# Editing a minibinder against D-aminoacyl-tRNA deacylase

The target is bacterial D-aminoacyl-tRNA deacylase.

Target sequence: MIALIQRVTQARVTIDNEVAGAIGPGLLILLGVERQDDEQKAAKLCERVLAYRIFSDEQGKMNLNVRQSGGRVLVVSQFTLAVDTDRGLRPGFSRGAAPADARRLYDDFTDRCRQTGIRTETGRFGADMQVALVNDGPVTFWLQV

Starting binder: GVADLSADERYRRSMRLWFRAVKLASFMQRNGPTEETRARLDELKRELEEYGIILEVEFNPDPDKLHIVITLYNLAHHQ

Predicted structure:
Amino acid sequence: MIALIQRVTQARVTIDNEVAGAIGPGLLILLGVERQDDEQKAAKLCERVLAYRIFSDEQGKMNLNVRQSGGRVLVVSQFTLAVDTDRGLRPGFSRGAAPADARRLYDDFTDRCRQTGIRTETGRFGADMQVALVNDGPVTFWLQV
Amino acid sequence: GVADLSADERYRRSMRLWFRAVKLASFMQRNGPTEETRARLDELKRELEEYGIILEVEFNPDPDKLHIVITLYNLAHHQ
């Protein structure tokens, strides 16, 4: 299970020109679910993401996690279709990842974030989404379990 | 090609492309875009589109405040 995390001053998800979720200072979490993932991996990844020390303390050192900073999280499911390129003279797109497992574990991850007491905003799994953000410094990390 | 990849490999590759694109864009904002870095970002953007990801970057004078718009869409909904 993969979390691409970005420290943001703000981020929002828009679906059909309506805001589905928005945060100020905090983390944008792009969640990637892999086929062998399970709830134990979701729990471990959630713990690591929320404990990751990338927020500045009073001395300006990155010693705080998102909870200690008072920040919020915006969790967005990464959902793509593979390109099908073996169809002769034109590229095609392979549809479907493991959407039932990906949805279940995305919901499980977001519920675990909420259970820690951190304010958790989300997009909508499987929707067409526009994610707008302002990066807060070049603080972008790949976390994986 | 992409069609020969497992679902896990496709997810991993698309996430990796996103990571590389955001890191490159952050570098370009800090150091100023060049013709070469713009071409590399455009290539990453084209690769991302194969996965249903449209990346837009707005550069600005603040090197620490990169404005990013990402469109994630389910290609099954679009033809």
């Amino acid at each position: 299970m993969i979390a691409l995390i970005q420290r943001v001053t703000q981020a929002r998800v828009t679906i059909d020109n309506e805001v589905a979720g928005a945060i100020g200072p905090g983390l944008l979490i792009l969640l990637g679910v892999e086929r062998q993932d399970d709830e134990q991996k979701a729990a471990k990844l959630c713990e690591r993401v929320l404990a990751y020390r990338i927020f500045s303390d009073e001395q300006g050192k990155m010693n705080l996690n998102v909870r200690q900073s008072g920040g919020r999280v915006l969790v967005v499911s990464q959902f793509t279709l593979a390109v099908d390129t073996d169809r002769g003279l034109r590229p095609g797109f392979s549809r479907g990842a493991a959407p039932a497992d990906a949805r279940r574990l995305y919901d499980d991850f977001t519920d675990r974030c909420r259970q820690t007491g951190i304010r958790t905003e989300t997009g909508r799994f499987g929707a067409d989404m526009q994610v707008a953000l302002v990066n807060d410094g070049p603080v972008t990390f790949w976390l994986q379990v | 090609g992409v069609a020969d990849l497992s679902a896990d490999e496709r997810y991993r590759r698309s996430m990796r492309l996103w990571f590389r694109a955001v890191k490159l864009a952050s570098f370009m904002q800090r150091n100023g875009p060049t013709e070469e870095t713009r071409a590399r970002l455009d290539e990453l953007k084209r690769e991302l589109e194969e996965y249903g990801i449209i990346l837009e970057v707005e550069f600005n004078p603040d090197p620490d405040k990169l404005h990013i718009v990402i469109t994630l869409y389910n290609l099954a909904h679009h033809q």

Every structure and outcome described here is computed, not measured.

## Round 1: Leu66

Q: The binder's Leu66, in a strand, makes a backbone hydrogen bond with the target's Asn135. What comes of changing leucine 66 to tyrosine?

A: The edit is expected to hurt, so the starting design remains the baseline. Tyrosine touches Asn135, but the hydrogen bond is lost and the binder shifts. The larger ring may disturb the pairing of binder and target strands.

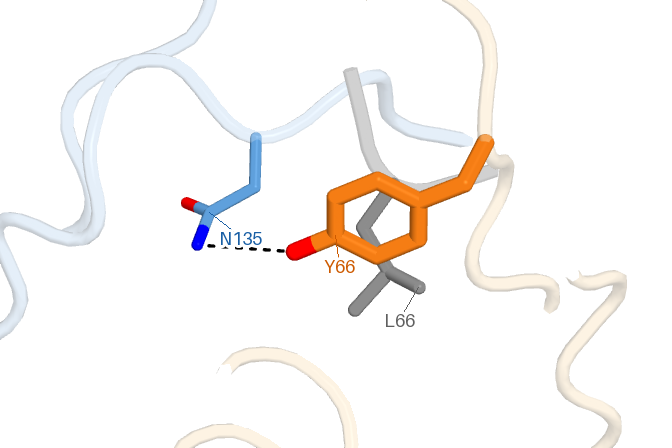
Leucine 66 (gray) to tyrosine (orange) beside target Asn135 (blue), with the old binder overlaid on the new pose. The close-ups each come from a single predicted structure, whose polar contacts are dashed; only those that persist from model to model count as bonds in the text.

## Round 2: Phe19

Q: On the binder's first helix, Phe19 rests against target Leu4, Thr140 and Phe141. How does phenylalanine 19 to methionine fare?

A: Predicted binding hardly changes, and the baseline stays. Methionine keeps Leu4 and Thr140 and trades Phe141 for target Trp142, suggesting that a ring is optional.

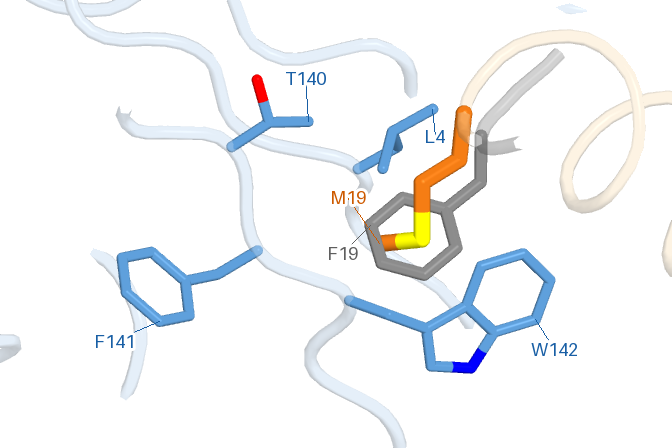
Phenylalanine 19 to methionine, with target Leu4, Thr140, Phe141 and Trp142.

## Round 3: Met15

Q: Met15, on the same helix, contacts target Ile2, Leu4, Leu30, Gly32 and Trp142. What about methionine 15 to leucine?

A: The edit is expected to be neutral and is not kept. Leucine loses Leu30 and Gly32 but reaches target Gln78. Either oily side chain seems to suit this largely hydrophobic patch.

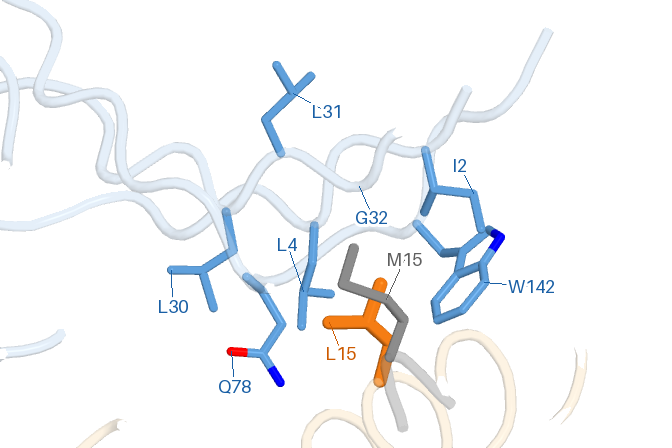
Methionine 15 to leucine, with target Ile2, Leu4, Leu30, Gly32, Gln78 and Trp142.

## Round 4: Gly52 and His67

Q: The binder's loop residue Gly52 has no stable target contact, while its strand residue His67 touches target Val134. What if glycine 52 to leucine accompanies histidine 67 to methionine?

A: The pair is expected to hurt badly and is dropped. No reliable binding arrangement emerges, so contacts offer no explanation. The loop may need glycine's flexibility, but neither edit is tested alone.

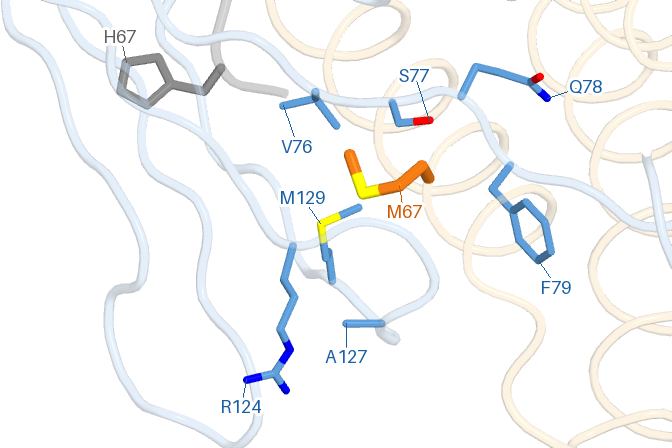
Histidine 67 to methionine, overlaid on the earlier pose, with target Gln78, Phe79 and Met129 among the residues shown.

## Round 5: Phe19 and Thr71

Q: Binder Phe19 meets target Leu4, Thr140 and Phe141, and Thr71 on the binder's strand grazes target Met129 and Gln130. How do phenylalanine 19 to histidine and threonine 71 to histidine do together?

A: Little change is predicted, and neither is kept. His19 retains Leu4 and Thr140, while His71 leans on Gln130. Both sites may be tolerant, or the effects may cancel.

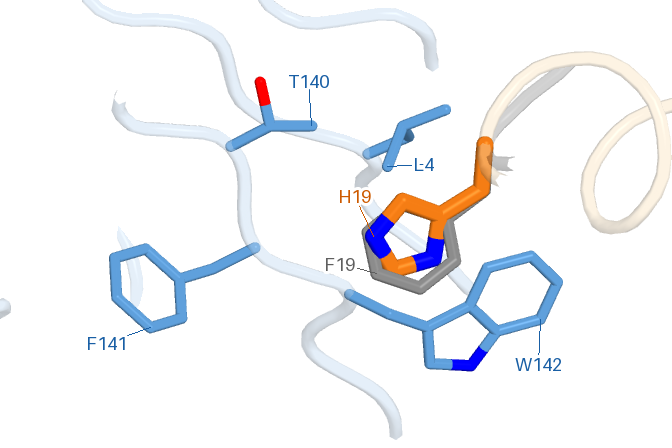
Phenylalanine 19 to histidine, with target Leu4, Thr140, Phe141 and Trp142.

## Round 6: Tyr51

Q: Tyr51, on the binder's second helix, only brushes target Thr80. Does changing tyrosine 51 to methionine matter?

A: It is expected to make little difference, so tyrosine stays. Despite new contacts elsewhere with the target's Leu81 to Val83 loop, methionine itself remains peripheral, which probably explains the result.

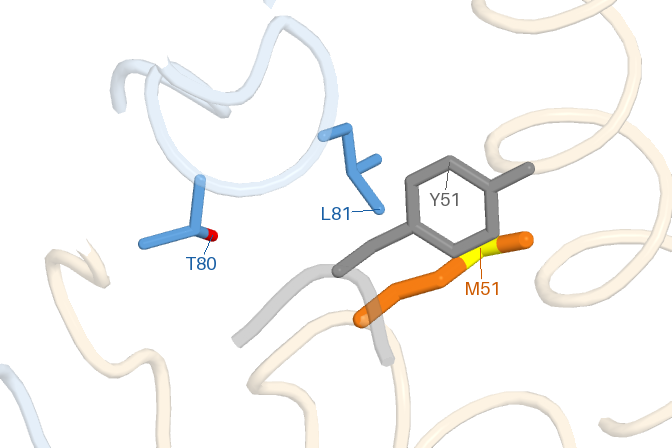
Tyrosine 51 to methionine, with target Thr80 and Leu81.

## Round 7: Ile70

Q: In the binder's strand, Ile70 shares a backbone hydrogen bond with target Val131. What follows from isoleucine 70 to lysine?

A: This is expected to hurt severely, and the baseline stands. The binder can no longer be placed with confidence. Lysine has the same backbone groups, so the likely problem is a charged side chain in mostly hydrophobic surroundings.

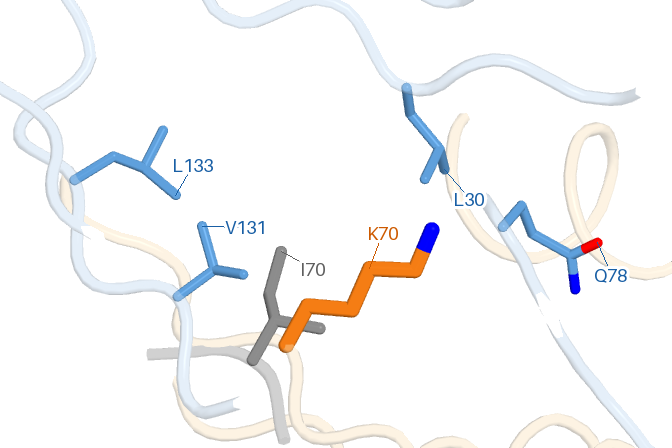
Isoleucine 70 to lysine, overlaid on the earlier pose, with target Leu30, Gln78, Val131 and Leu133.

## Round 8: His67

Q: Binder His67 lies against target Val134. What does histidine 67 to isoleucine do?

A: The prediction is essentially level, so histidine stays. Isoleucine only skims target Leu133 and Val134, and binder Tyr73 loses touch with target Asp128. Histidine's contact seems dispensable.

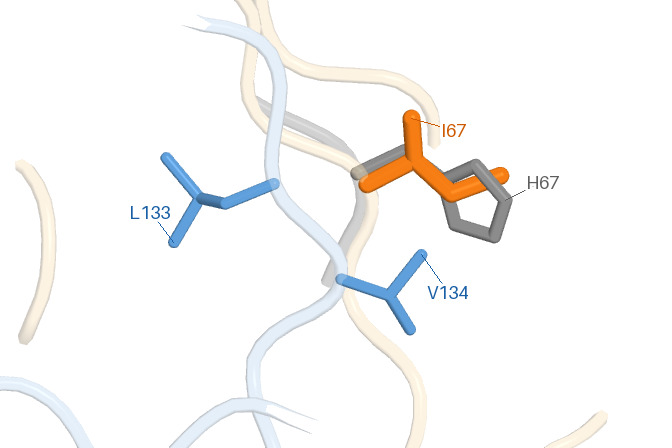
Histidine 67 to isoleucine, with target Leu133 and Val134.

## Round 9: Arg12

Q: From the binder's first helix, Arg12 forms a salt bridge with target Glu34, touches Trp142 and hydrogen-bonds to Gln144. How does arginine 12 to lysine compare?

A: It is expected neither to help nor to hurt, and is set aside. Lysine keeps only the salt bridge, while binder Tyr11 gains hydrogen bonds to the backbone of target Gly32 and Val33. A positive charge may be enough here.

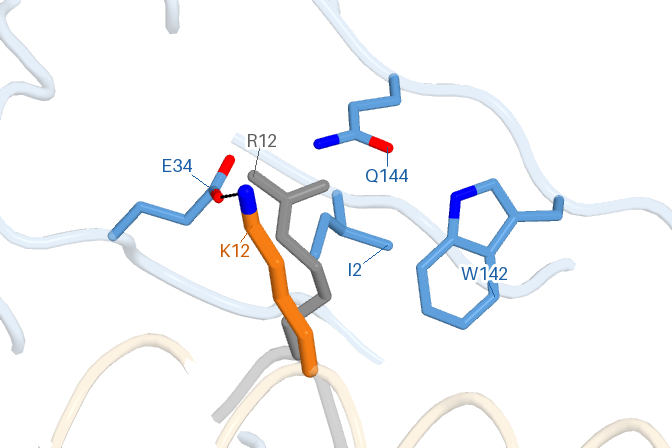
Arginine 12 to lysine, with target Ile2, Glu34, Trp142 and Gln144.

## Round 10: Tyr11 and Arg30

Q: On that helix, Tyr11 contacts target Gln78 and Arg30 contacts target Pro138. What happens with tyrosine 11 to glutamate plus arginine 30 to glutamate?

A: Together they are expected to hurt greatly, and both are discarded. No dependable complex is predicted. The added negative charges might repel target Glu34 and Asp136, though the blame cannot be divided.

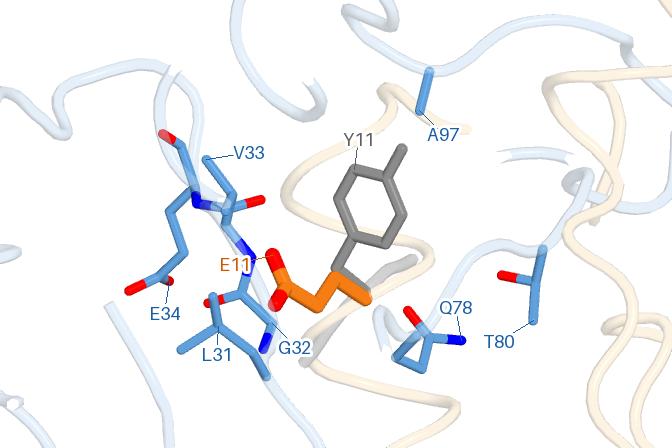
Tyrosine 11 to glutamate, overlaid on the earlier pose, with target Gly32, Glu34, Gln78 and Thr80.

## Round 11: Val2 and Tyr11

Q: The binder's Val2, in a loop, has no lasting target contact, and its Tyr11 touches target Gln78. What about valine 2 to leucine with tyrosine 11 to valine?

A: The pair is expected to help greatly and becomes the baseline. Val11 sits against target Gly32, while Leu2 finds no steady partner. A less bulky, nonpolar residue at 11 may seat the helix better, but the edits are not separated.

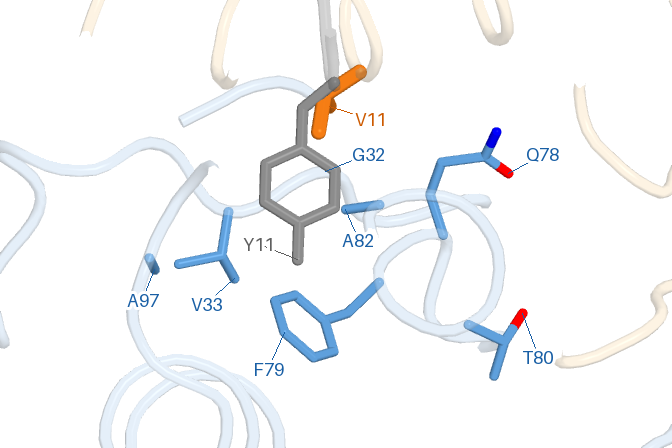
Tyrosine 11 to valine, with target Gly32, Val33, Gln78 and Thr80.

## Round 12: Ile68 and Ile70

Q: Binder Ile68 nestles against target Leu133 and bonds to its backbone, while binder Ile70 pairs with target Val131. How do isoleucine 68 to proline and isoleucine 70 to histidine fare?

A: They are expected to hurt sharply and are dropped. The binder's placement becomes uncertain. Proline lacks the amide hydrogen used in strand pairing, and histidine adds polarity, so either could be responsible.

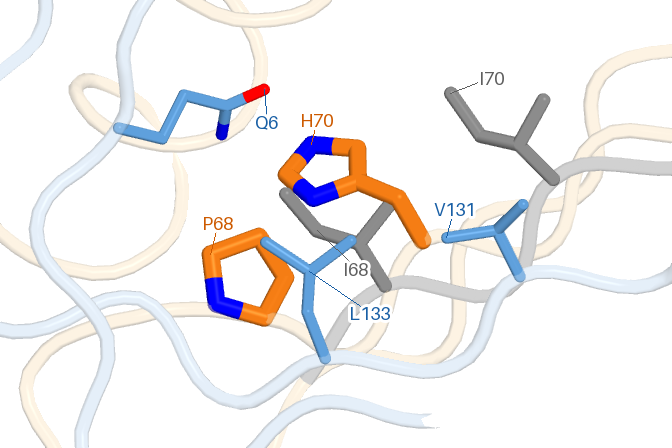
Isoleucine 68 to proline and isoleucine 70 to histidine, overlaid on the earlier pose, with target Gln6, Val131 and Leu133.

## Round 13: Val11

Q: The baseline's Val11 touches target Gly32. What is the effect of valine 11 to methionine?

A: No clear change is expected, so the baseline holds. Methionine also reaches target Ile2 and Glu34, and binder Tyr51 settles against target Thr80. Extra contacts need not improve predicted binding.

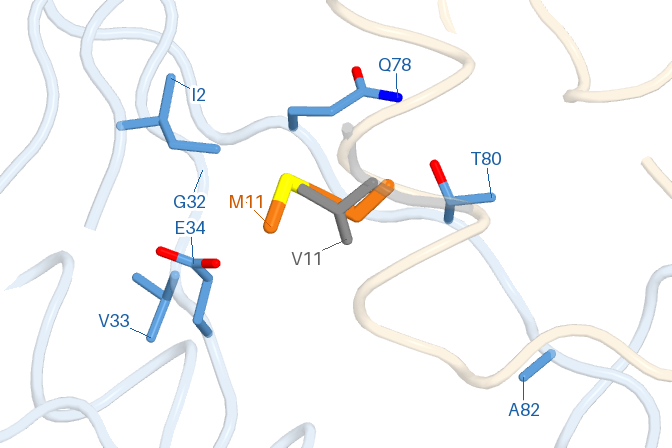
Valine 11 to methionine, with target Ile2, Gly32, Glu34 and Thr80.

## Round 14: Trp18

Q: Trp18, on the binder's first helix, contacts target Leu4 and Leu30 and hydrogen-bonds to Gln6. Where does tryptophan 18 to leucine lead?

A: This edit is expected to help, and it joins the baseline. Leucine keeps only the Leu4 contact, so contacts do not explain the gain. Perhaps the smaller side chain fits more easily against the target's strands.

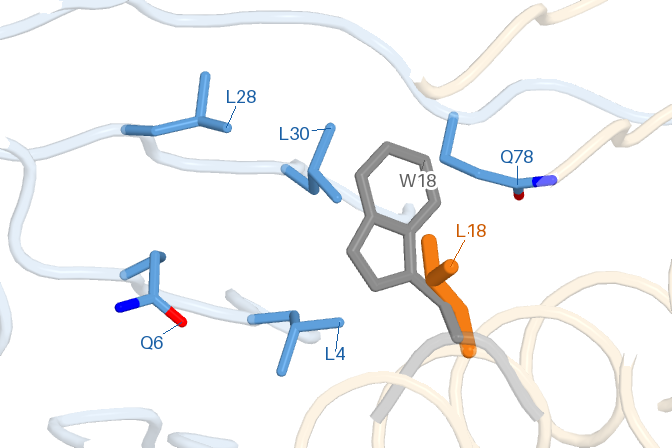
Tryptophan 18 to leucine, with target Leu4, Gln6 and Leu30.

## Round 15: Val11 and His67

Q: Binder Val11 meets target Gly32, and binder His67 now just grazes target Leu133. What if valine 11 to methionine comes with histidine 67 to asparagine?

A: The combination is expected to help, and both edits carry forward. Met11 spans target Ile2, Gly32 and Glu34, while Asn67 brushes Leu133 and Val134. Among other shifts, binder Arg30 gains a hydrogen bond to the backbone of target Gly137. Methionine alone is neutral in round 13, so the gain may come from Asn67 or from an interplay with it or Leu18.

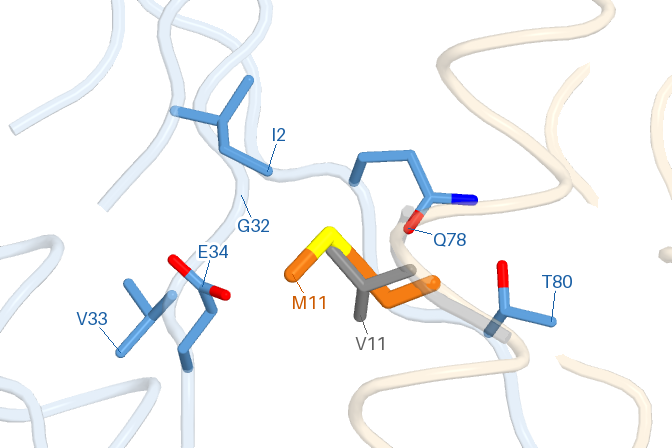
Valine 11 to methionine, with target Ile2, Gly32, Glu34 and Gln78.

## Round 16: His78

Q: In the binder's tail, His78 touches and hydrogen-bonds to target Asp128. How does histidine 78 to tyrosine perform?

A: Predicted binding is about the same, leaving the baseline in place. Tyrosine preserves both interactions, apparently filling the same role, and binder His77 adds a hydrogen bond to Asp128.

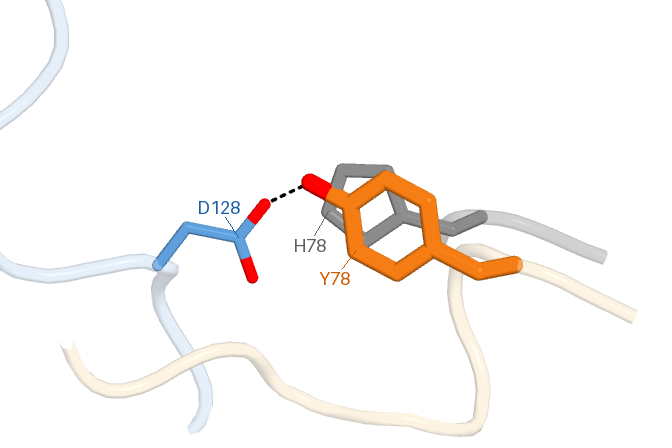
Histidine 78 to tyrosine, with target Asp128.

## Round 17: Ser26 and Asp64

Q: The binder's helical Ser26 touches target Pro138, and its loop residue Asp64 makes a backbone hydrogen bond with target Gly137. What about serine 26 to alanine with aspartate 64 to alanine?

A: The expected effect is negligible, and neither is adopted. Both interactions survive, probably because neither needs a polar side chain.

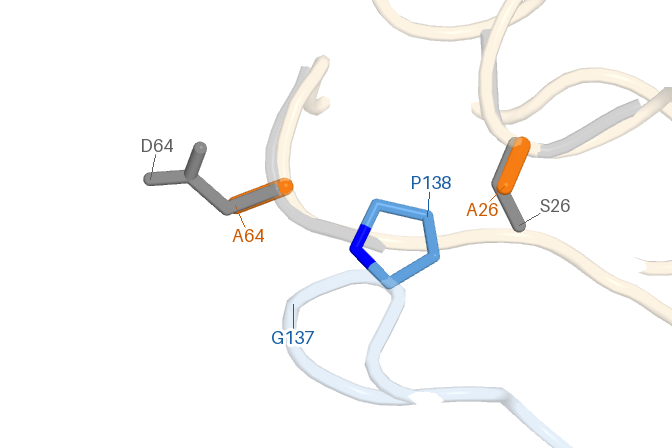
Aspartate 64 to alanine and serine 26 to alanine, with target Gly137 and Pro138.

## What this target wants

The best design comes from round 15 and is predicted to bind far better than the start. It differs by Leu2, Met11, Leu18 and Asn67.

Final binder: GLADLSADERMRRSMRLLFRAVKLASFMQRNGPTEETRARLDELKRELEEYGIILEVEFNPDPDKLNIVITLYNLAHHQ

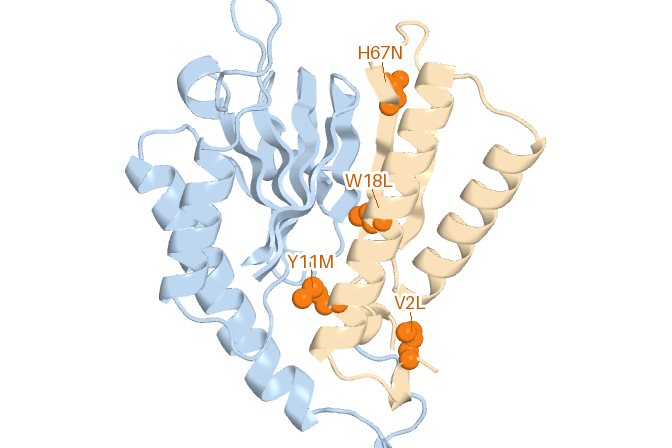
The final complex, with the target pale blue, the binder pale orange and side chains that differ from the start as orange spheres.

The predictions favor a binder strand whose residues 66, 68, 70 and 72 pair through the backbone with target Asn135, Leu133, Val131 and Met129. Leucine and isoleucine fill these positions. Tyrosine at 66, lysine at 70, and proline at 68 combined with histidine at 70 are all disfavored.

They also favor a helix that lays nonpolar side chains over target Ile2, Leu4, Gly32 and Trp142: valine or methionine at binder position 11, methionine or leucine at 15, and leucine rather than tryptophan at 18. Position 19 accepts phenylalanine or methionine, and possibly histidine.

Around this core, arginine or lysine at binder position 12 pairs with target Glu34, and histidine or tyrosine at 78 hydrogen-bonds to target Asp128. The predictions argue against glutamates at both 11 and 30, and against leucine at 52 together with methionine at 67.